Interviewer: What is the target, and where is its site?

Designer: It is the UPF0291 protein YlaC from Lactococcus lactis subsp. lactis. The site runs along its helices and onto a short strand. All structures and binding outcomes here are computed predictions, not measurements.

Interviewer: The target sequence is: MAITNEQVERINELARKKKAEGLSEAELEEQALLRRAYLDSVKANFRSQVETIKVIDEKTGEDVTPDKLKEIQRKNGMRD

The starting minibinder is: SLKEIRLVLEEQLEELKKMPGKRAKILRKAYEKILKSEIPENAVDAANEVIKEMLKDGSGTLTLKEYRAVIKPFELAVAMAEGKPPSEDQ

Folding the sequences together gives this model.
Amino acid sequence: MAITNEQVERINELARKKKAEGLSEAELEEQALLRRAYLDSVKANFRSQVETIKVIDEKTGEDVTPDKLKEIQRKNGMRD
Amino acid sequence: SLKEIRLVLEEQLEELKKMPGKRAKILRKAYEKILKSEIPENAVDAANEVIKEMLKDGSGTLTLKEYRAVIKPFELAVAMAEGKPPSEDQ
């Protein structure tokens, strides 16, 4: 589920309007839906980035990637 | 609460000020941007972009300290946007 630049601009516009003068009932509902869609999109993007990372102990050089990430990486063919 | 979230981020920023190097500078800038954000969605966006900046060197790796420093502000920014702190994510 991808959110558009227009939807992001609308989120910012509604936030500013809410602060300055308040929102109608319809605008509050619109804001809630857009915020949920935006957060879902950003969470998915962040997860996608985190899943690609190898975590290293700075002093030992040991691979200390959390086990949940290692499992995902194995399923994706990024690790044996 | 929002006040508690900001205190946690400010404490983390102080620790980042003690760290040398380019990645520490990227993290400090990200934390400052998050703390300055008036709209929670902008804070979440800033936290989401930091990992991309950290990995521009092509290594595909983070130290454990760097990993934690990337994860924490994102979790806190999402909590701010949702109006509740994460309670059981760790």
């Amino acid at each position: 589920m991808a959110i558009t630049n227009e939807q992001v601009e609308r989120i910012n516009e509604l936030a500013r309007k809410k602060k300055a003068e308040g929102l109608s009932e319809a605008e509050l509902e619109e804001q809630a839906l857009l915020r949920r869609a935006y957060l879902d999109s950003v969470k998915a993007n962040f997860r996608s980035q985190v899943e690609t990372i190898k975590v290293i102990d700075e002093k030992t050089g040991e691979d200390v990637t959390p086990d949940k990430l290692k499992e995902i990486q194995r399923k994706n063919g990024m690790r044996d | 609460s929002l006040k508690e979230i900001r205190l946690v981020l400010e404490e983390q920023l102080e620790e980042l000020k003690k760290m040398p190097g380019k990645r520490a500078k990227i993290l400090r800038k990200a934390y400052e941007k998050i703390l300055k954000s008036e709209i929670p969605e902008n804070a979440v966006d800033a936290a989401n972009e930091v990992i991309k900046e950290m990995l521009k060197d092509g290594s595909g790796t983070l130290t454990l300290k760097e990993y934690r420093a990337v994860i924490k502000p994102f979790e806190l920014a999402v909590a701010m946007a949702e109006g509740k702190p994460p309670s059981e994510d760790q």

Each step mutates the template, meaning the best binder so far. What about V8M+K25E+E38W+Y67F?

Designer: Binder Glu38 forms a salt bridge with target Lys19, and binder Tyr67 rests on target Val55, Pro66 and Leu69; the others have no lasting contact. The set is predicted to be deleterious. The phenylalanine adds target Val50, but the tryptophan finds no partner, and salt bridges to target Lys19 and Arg35 disappear, which may explain the loss.

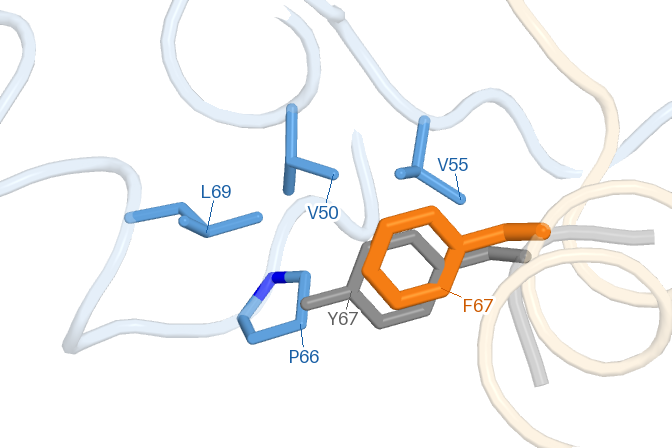
Y67F beside target Val50, Val55, Pro66 and Leu69, with the old side chain gray, the new one orange and target residues blue. Each close-up shows one of several predicted models, with close polar atoms joined by dashes; some don't hold up in repeat predictions, and the text doesn't count them.

Interviewer: And N42E+K56E+V70L+P85E?

Designer: Binder Val70 lies against target Phe46 and binder Asn42 grazes target Asn12; the others make no regular contact. This is predicted to be neutral, so the template stays. The leucine only brushes target Phe46 and Ile53, suggesting that extra bulk buys little here.

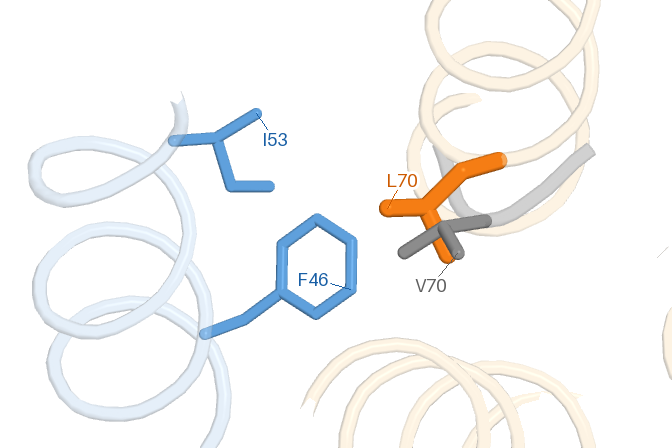
V70L with target Phe46 and Ile53.

Interviewer: What does T61D+L62A do?

Designer: In the binder's strand, Thr61 touches target Lys54 and Ile56. Binder Leu62 hydrogen-bonds to their backbones and covers target Ile53. The variant is expected to be a weaker binder. Backbone pairing survives, but these positions stop packing against target Lys54 and Ile53, so pairing alone seems insufficient.

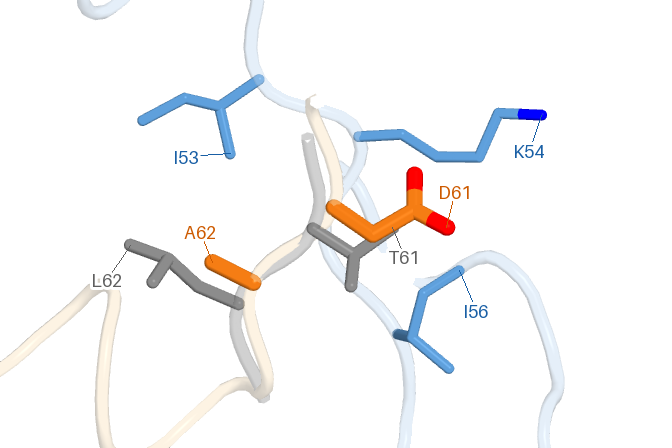
T61D+L62A with target Ile53, Lys54 and Ile56.

Interviewer: How about R6V+E41D+V44I+N48M?

Designer: Binder Glu41 engages target Arg35 and Tyr38, and binder Val44 meets target Leu39 and Val42. Binder Asn48 touches target Val42 and Phe46 and hydrogen-bonds to target Asn45 and Gln49, while binder Arg6 lacks a partner. The combination is predicted to be damaging. The shorter aspartate loses the salt bridge to target Arg35, the isoleucine keeps only target Val42, and the methionine forfeits the hydrogen bonds. Any of these could contribute.

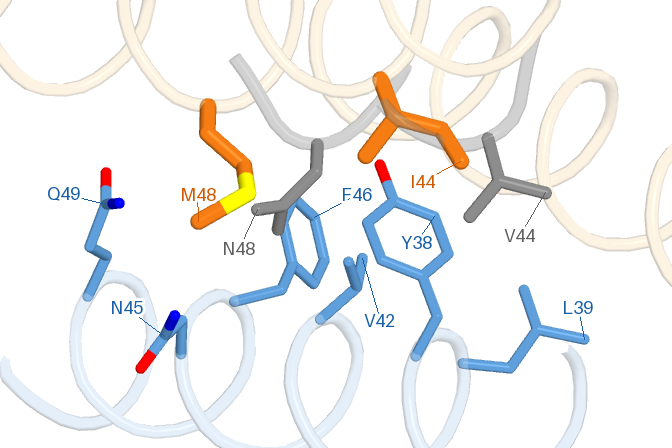
V44I+N48M with target Leu39, Val42, Asn45, Phe46 and Gln49.

Interviewer: And K52Q+L62I?

Designer: Binder Lys52 skims target Gln49, and binder Leu62 sits against target Ile53. The pair is predicted to be deleterious. The glutamine engages target Gln49 and the isoleucine retains the strand contacts, so local contacts don't explain it. Binder Asn48 does lose target Val42 and Asn45, a possible indirect cost.

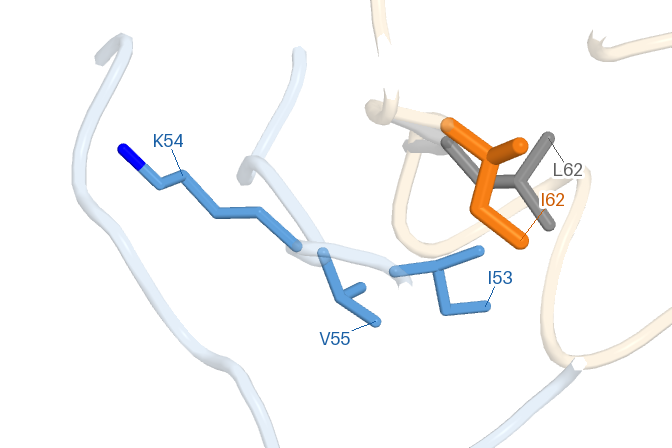
L62I with target Ile53, Lys54 and Val55.

Interviewer: What happens with I51L+G60N?

Designer: Binder Ile51 contacts target Gln49, Val50 and Ile53, while binder Gly60 pairs with the backbone of target Lys54. This is predicted to be neutral and is not kept. Those contacts persist, and a new hydrogen bond from the asparagine to the backbone of target Thr52 may be offset by packing lost elsewhere.

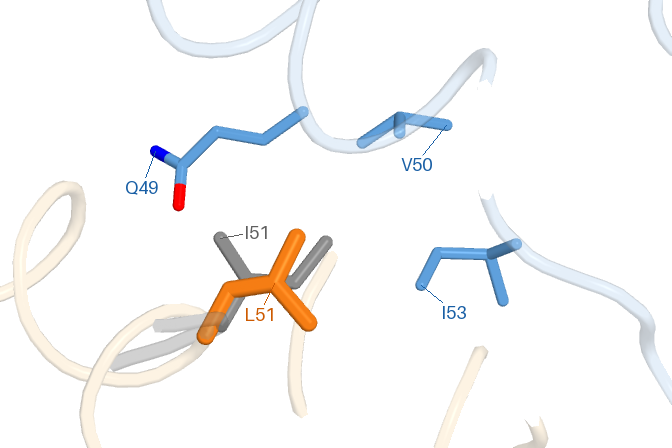
I51L with target Gln49, Val50 and Ile53.

Interviewer: And I71V+A81W, in the fourth helix?

Designer: Binder Ile71 leans on target Phe46 and Val50. Binder Ala81 touches target Leu39, and its backbone hydrogen-bonds to target Arg35. The result is expected to be a slightly weaker binder. The tryptophan spreads over target Arg35, Tyr38 and Leu39, perhaps displacing binder Glu41, while the smaller valine hardly reaches target Phe46.

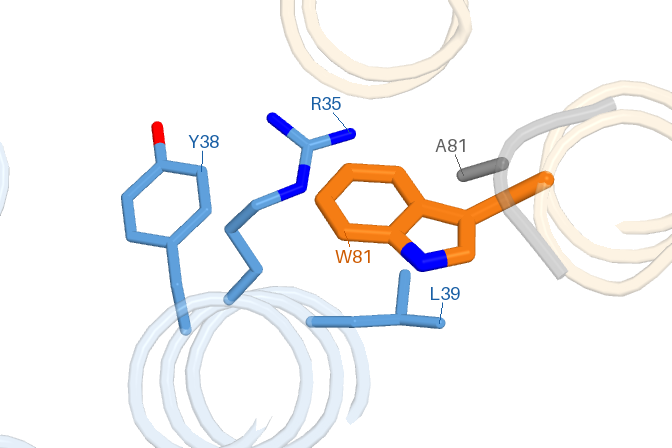
A81W with target Arg35, Tyr38 and Leu39.

Interviewer: What about G60N+Y67F?

Designer: Binder Gly60 pairs with target Lys54, and binder Tyr67 meets target Val55, Pro66 and Leu69. The step is predicted to be tolerated, leaving the template unchanged. Backbone pairing holds, and the ring swaps target Pro66 for Val50, apparently an even trade.

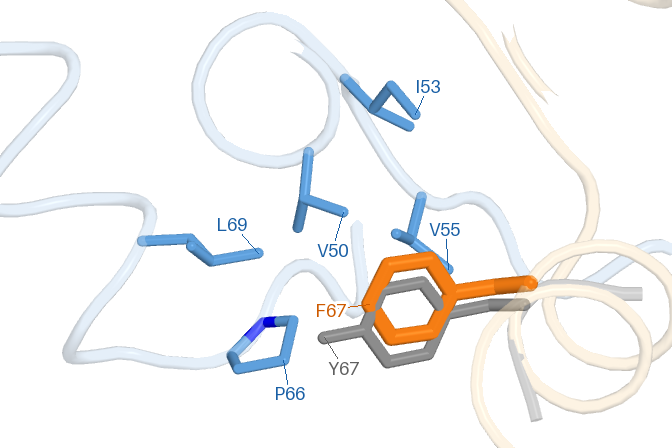
Y67F with target Val50, Ile53, Val55, Pro66 and Leu69.

Interviewer: And E41D+N48M+L62I+Y67F?

Designer: The original residues span the site, from the salt bridge with target Arg35, through hydrogen bonds with target Asn45 and Gln49, to packing against target Ile53 and Val55. The set is predicted to be severely damaging. No reliable binding arrangement emerges, so new contacts are unknown. Disturbing several anchors together may be too much.

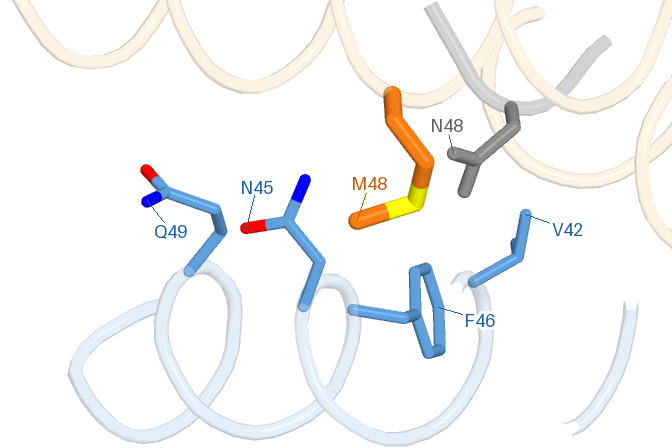
N48M with target Val42, Asn45, Phe46 and Gln49.

Interviewer: How does I51L+G60N+T63N+P73A fare?

Designer: Binder Ile51 and Gly60 contact the target stretch from Gln49 to Lys54, binder Thr63 touches target Glu58, and binder Pro73 has no stable partner. This is predicted to be slightly beneficial and becomes the template. Binder Asn63 adds a hydrogen bond to target Glu58. Since I51L+G60N alone is neutral, T63N or P73A probably matters.

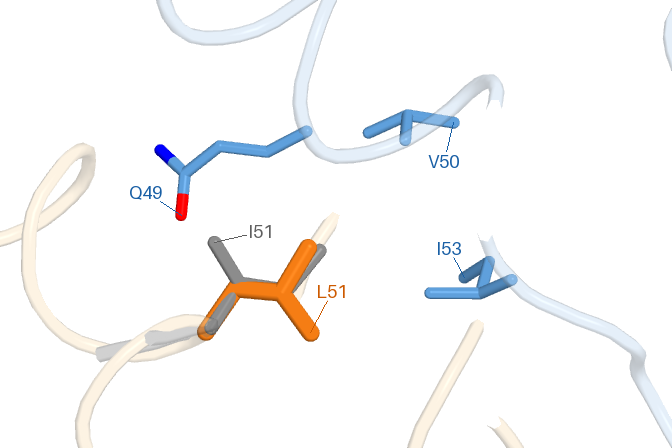
I51L with target Gln49, Val50 and Ile53.

Interviewer: From there, what about E38W+A46I+I71T?

Designer: Binder Glu38 pairs with target Lys19, binder Ile71 meets target Phe46 and Val50, and binder Ala46 makes no lasting contact. The set is predicted to be neutral and is dropped. The tryptophan is unengaged and the threonine keeps only target Phe46. New packing of binder Asn48 and Leu51 against that ring may compensate.

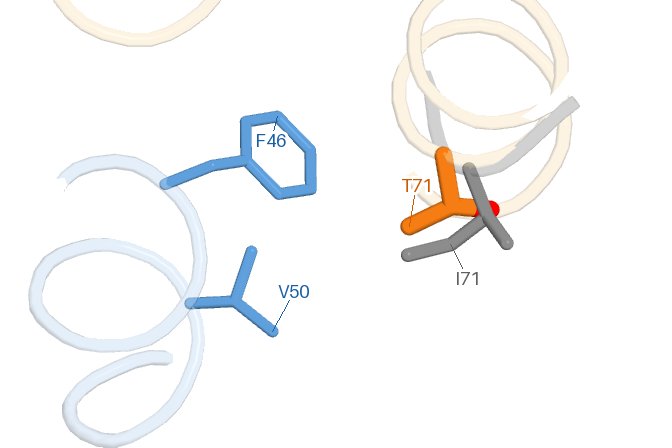
I71T with target Phe46 and Val50.

Interviewer: And L2E+Q12E+D45A+K52N?

Designer: Binder Lys52 holds target Gln49 through packing and a backbone hydrogen bond, and binder Asp45 brushes target Tyr38; the others lack partners. The mutations are predicted to be tolerated but are not carried forward. The asparagine only grazes target Gln49, while the alanine's backbone bonds to target Tyr38, possibly balancing the loss.

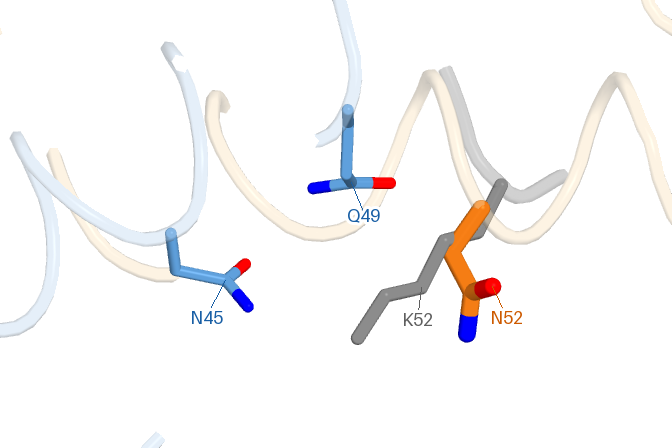
K52N with target Asn45 and Gln49.

Interviewer: What does V44I+T61W+L62F give?

Designer: Binder Val44 touches target Tyr38, Leu39 and Val42, while binder Thr61 and Leu62 meet target Ile56 and Ile53 respectively. It is predicted to be neutral, and the template stands. The tryptophan extends across the target strand to Asp63, the phenylalanine retains target Ile53, and the isoleucine loses target Tyr38. The strand seems to accommodate aromatics without clear reward.

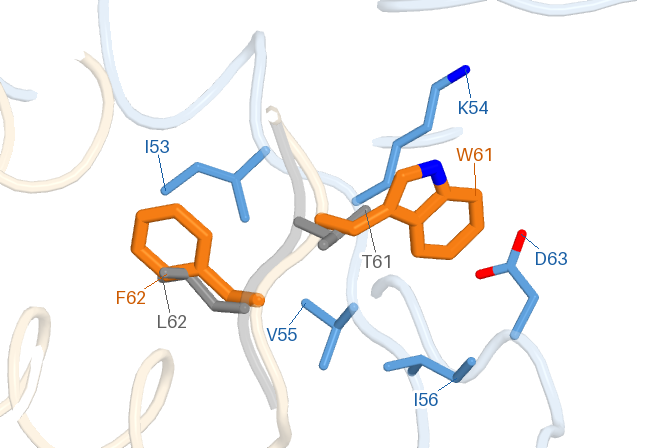
T61W+L62F with target Ile53, Lys54, Val55, Ile56 and Asp63.

Interviewer: And E38D+N42H?

Designer: Binder Glu38 has its salt bridge to target Lys19, and binder Asn42 scarcely reaches target Asn12. The pair is predicted to be slightly advantageous and joins the template. The aspartate preserves the bridge, and the histidine hydrogen-bonds to target Asn12, a plausible source of the gain, though neither mutation is isolated.

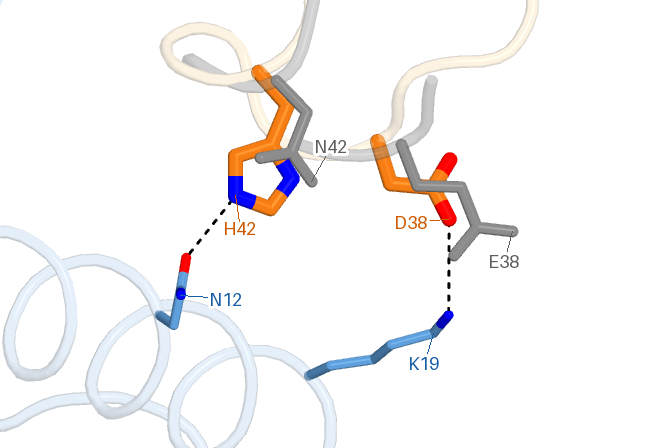
E38D+N42H with target Asn12 and Lys19.

Interviewer: How about E41D+L51I+N60I+K65E?

Designer: Binder Glu41 contacts target Ile11, Arg35 and Tyr38, and binder Leu51 meets target Gln49, Val50 and Ile53. Binder Asn60 pairs with target Lys54, and binder Lys65 skims target Glu58. The variant is expected to be a weaker binder. The aspartate still bridges to target Arg35 but loses target Ile11 and Tyr38, and the neighboring binder loop sheds contacts. Shorter reach may be responsible, although both isoleucines also alter packing and the new glutamate has no partner.

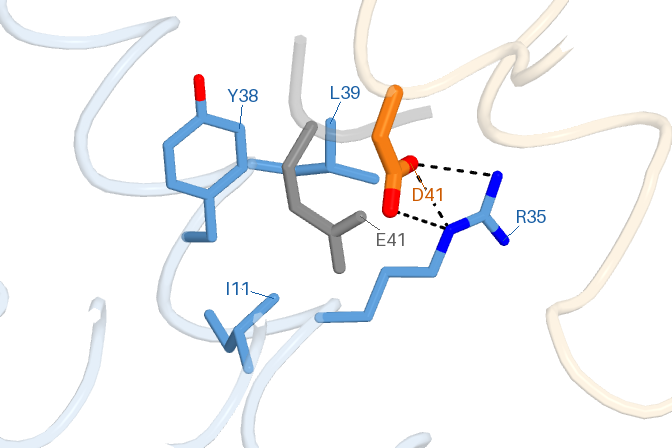
E41D with target Ile11, Arg35, Tyr38 and Leu39.

Interviewer: And D38W+Y67F+V70A?

Designer: Binder Asp38 bridges to target Lys19, binder Tyr67 lies on target Val55, Pro66 and Leu69, and binder Val70 touches target Phe46. The set is predicted to be beneficial and becomes the template. The tryptophan lies along target Ala15, Arg16 and Lys19, the phenylalanine adds target Val50 and Ile53, and the alanine just brushes target Phe46. Broader nonpolar packing probably helps, but earlier sets containing these aromatics bring no gain, so context seems to matter.

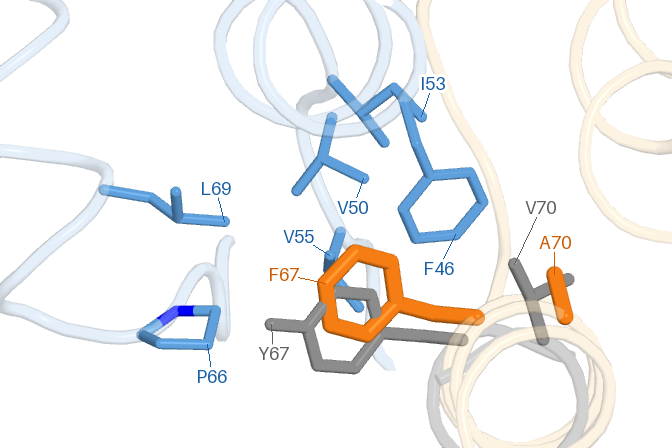
Y67F+V70A with target Phe46, Val50, Ile53, Val55, Pro66 and Leu69.

Interviewer: What about E41F+A70V?

Designer: Binder Glu41 touches target Ile11 and Tyr38 and forms a salt bridge with target Arg35, while binder Ala70 grazes target Phe46. The pair is predicted to be deleterious. The phenylalanine adds target Leu39 and the valine restores packing against target Phe46. Losing the salt bridge and the nearby contacts with target Ala15 probably outweighs both.

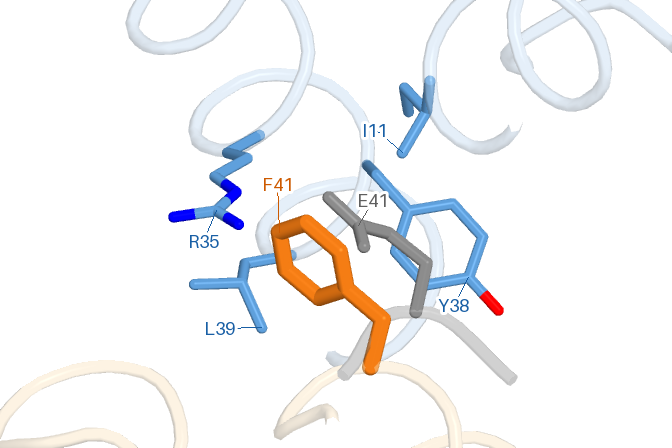
E41F with target Ile11, Arg35, Tyr38 and Leu39.

Interviewer: Which design is best overall?

Designer: The one carrying E38W+N42H+I51L+G60N+T63N+Y67F+V70A+P73A. It is expected to be a far stronger binder than the start, with moderate confidence in the modelled interface.

Its sequence is: SLKEIRLVLEEQLEELKKMPGKRAKILRKAYEKILKSWIPEHAVDAANEVLKEMLKDGSNTLNLKEFRAAIKAFELAVAMAEGKPPSEDQ

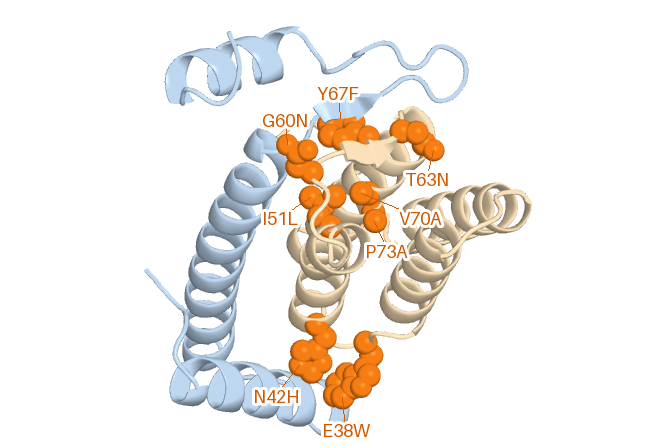
The final complex, with the target pale blue, the binder pale orange and side chains that differ from the start as orange spheres.

Interviewer: What does this target want from a binder?

Designer: The predictions favor a nonpolar core with polar anchors. Binder Val44, Leu51, Phe67, Ile71 and Phe74 cover target Leu39, Val42, Phe46, Val50, Ile53 and Val55. Binder positions 60 to 62 pair with the target strand, with leucine or phenylalanine at 62 against target Ile53. Binder Glu41 and Glu82 meet the charges of target Arg35 and Lys43, and binder Asn48 hydrogen-bonds to target Asn45 and Gln49. At the edges, the favored design adds hydrogen bonds from binder His42 and Asn63, and packing from binder Trp38 that appears only in this background.

The predictions disfavor sets that shorten binder Glu41 or remove its charge, replace binder Asn48 with methionine, or put alanine or isoleucine at binder position 62. Each of those mutations comes with others, so the individual blame remains an inference.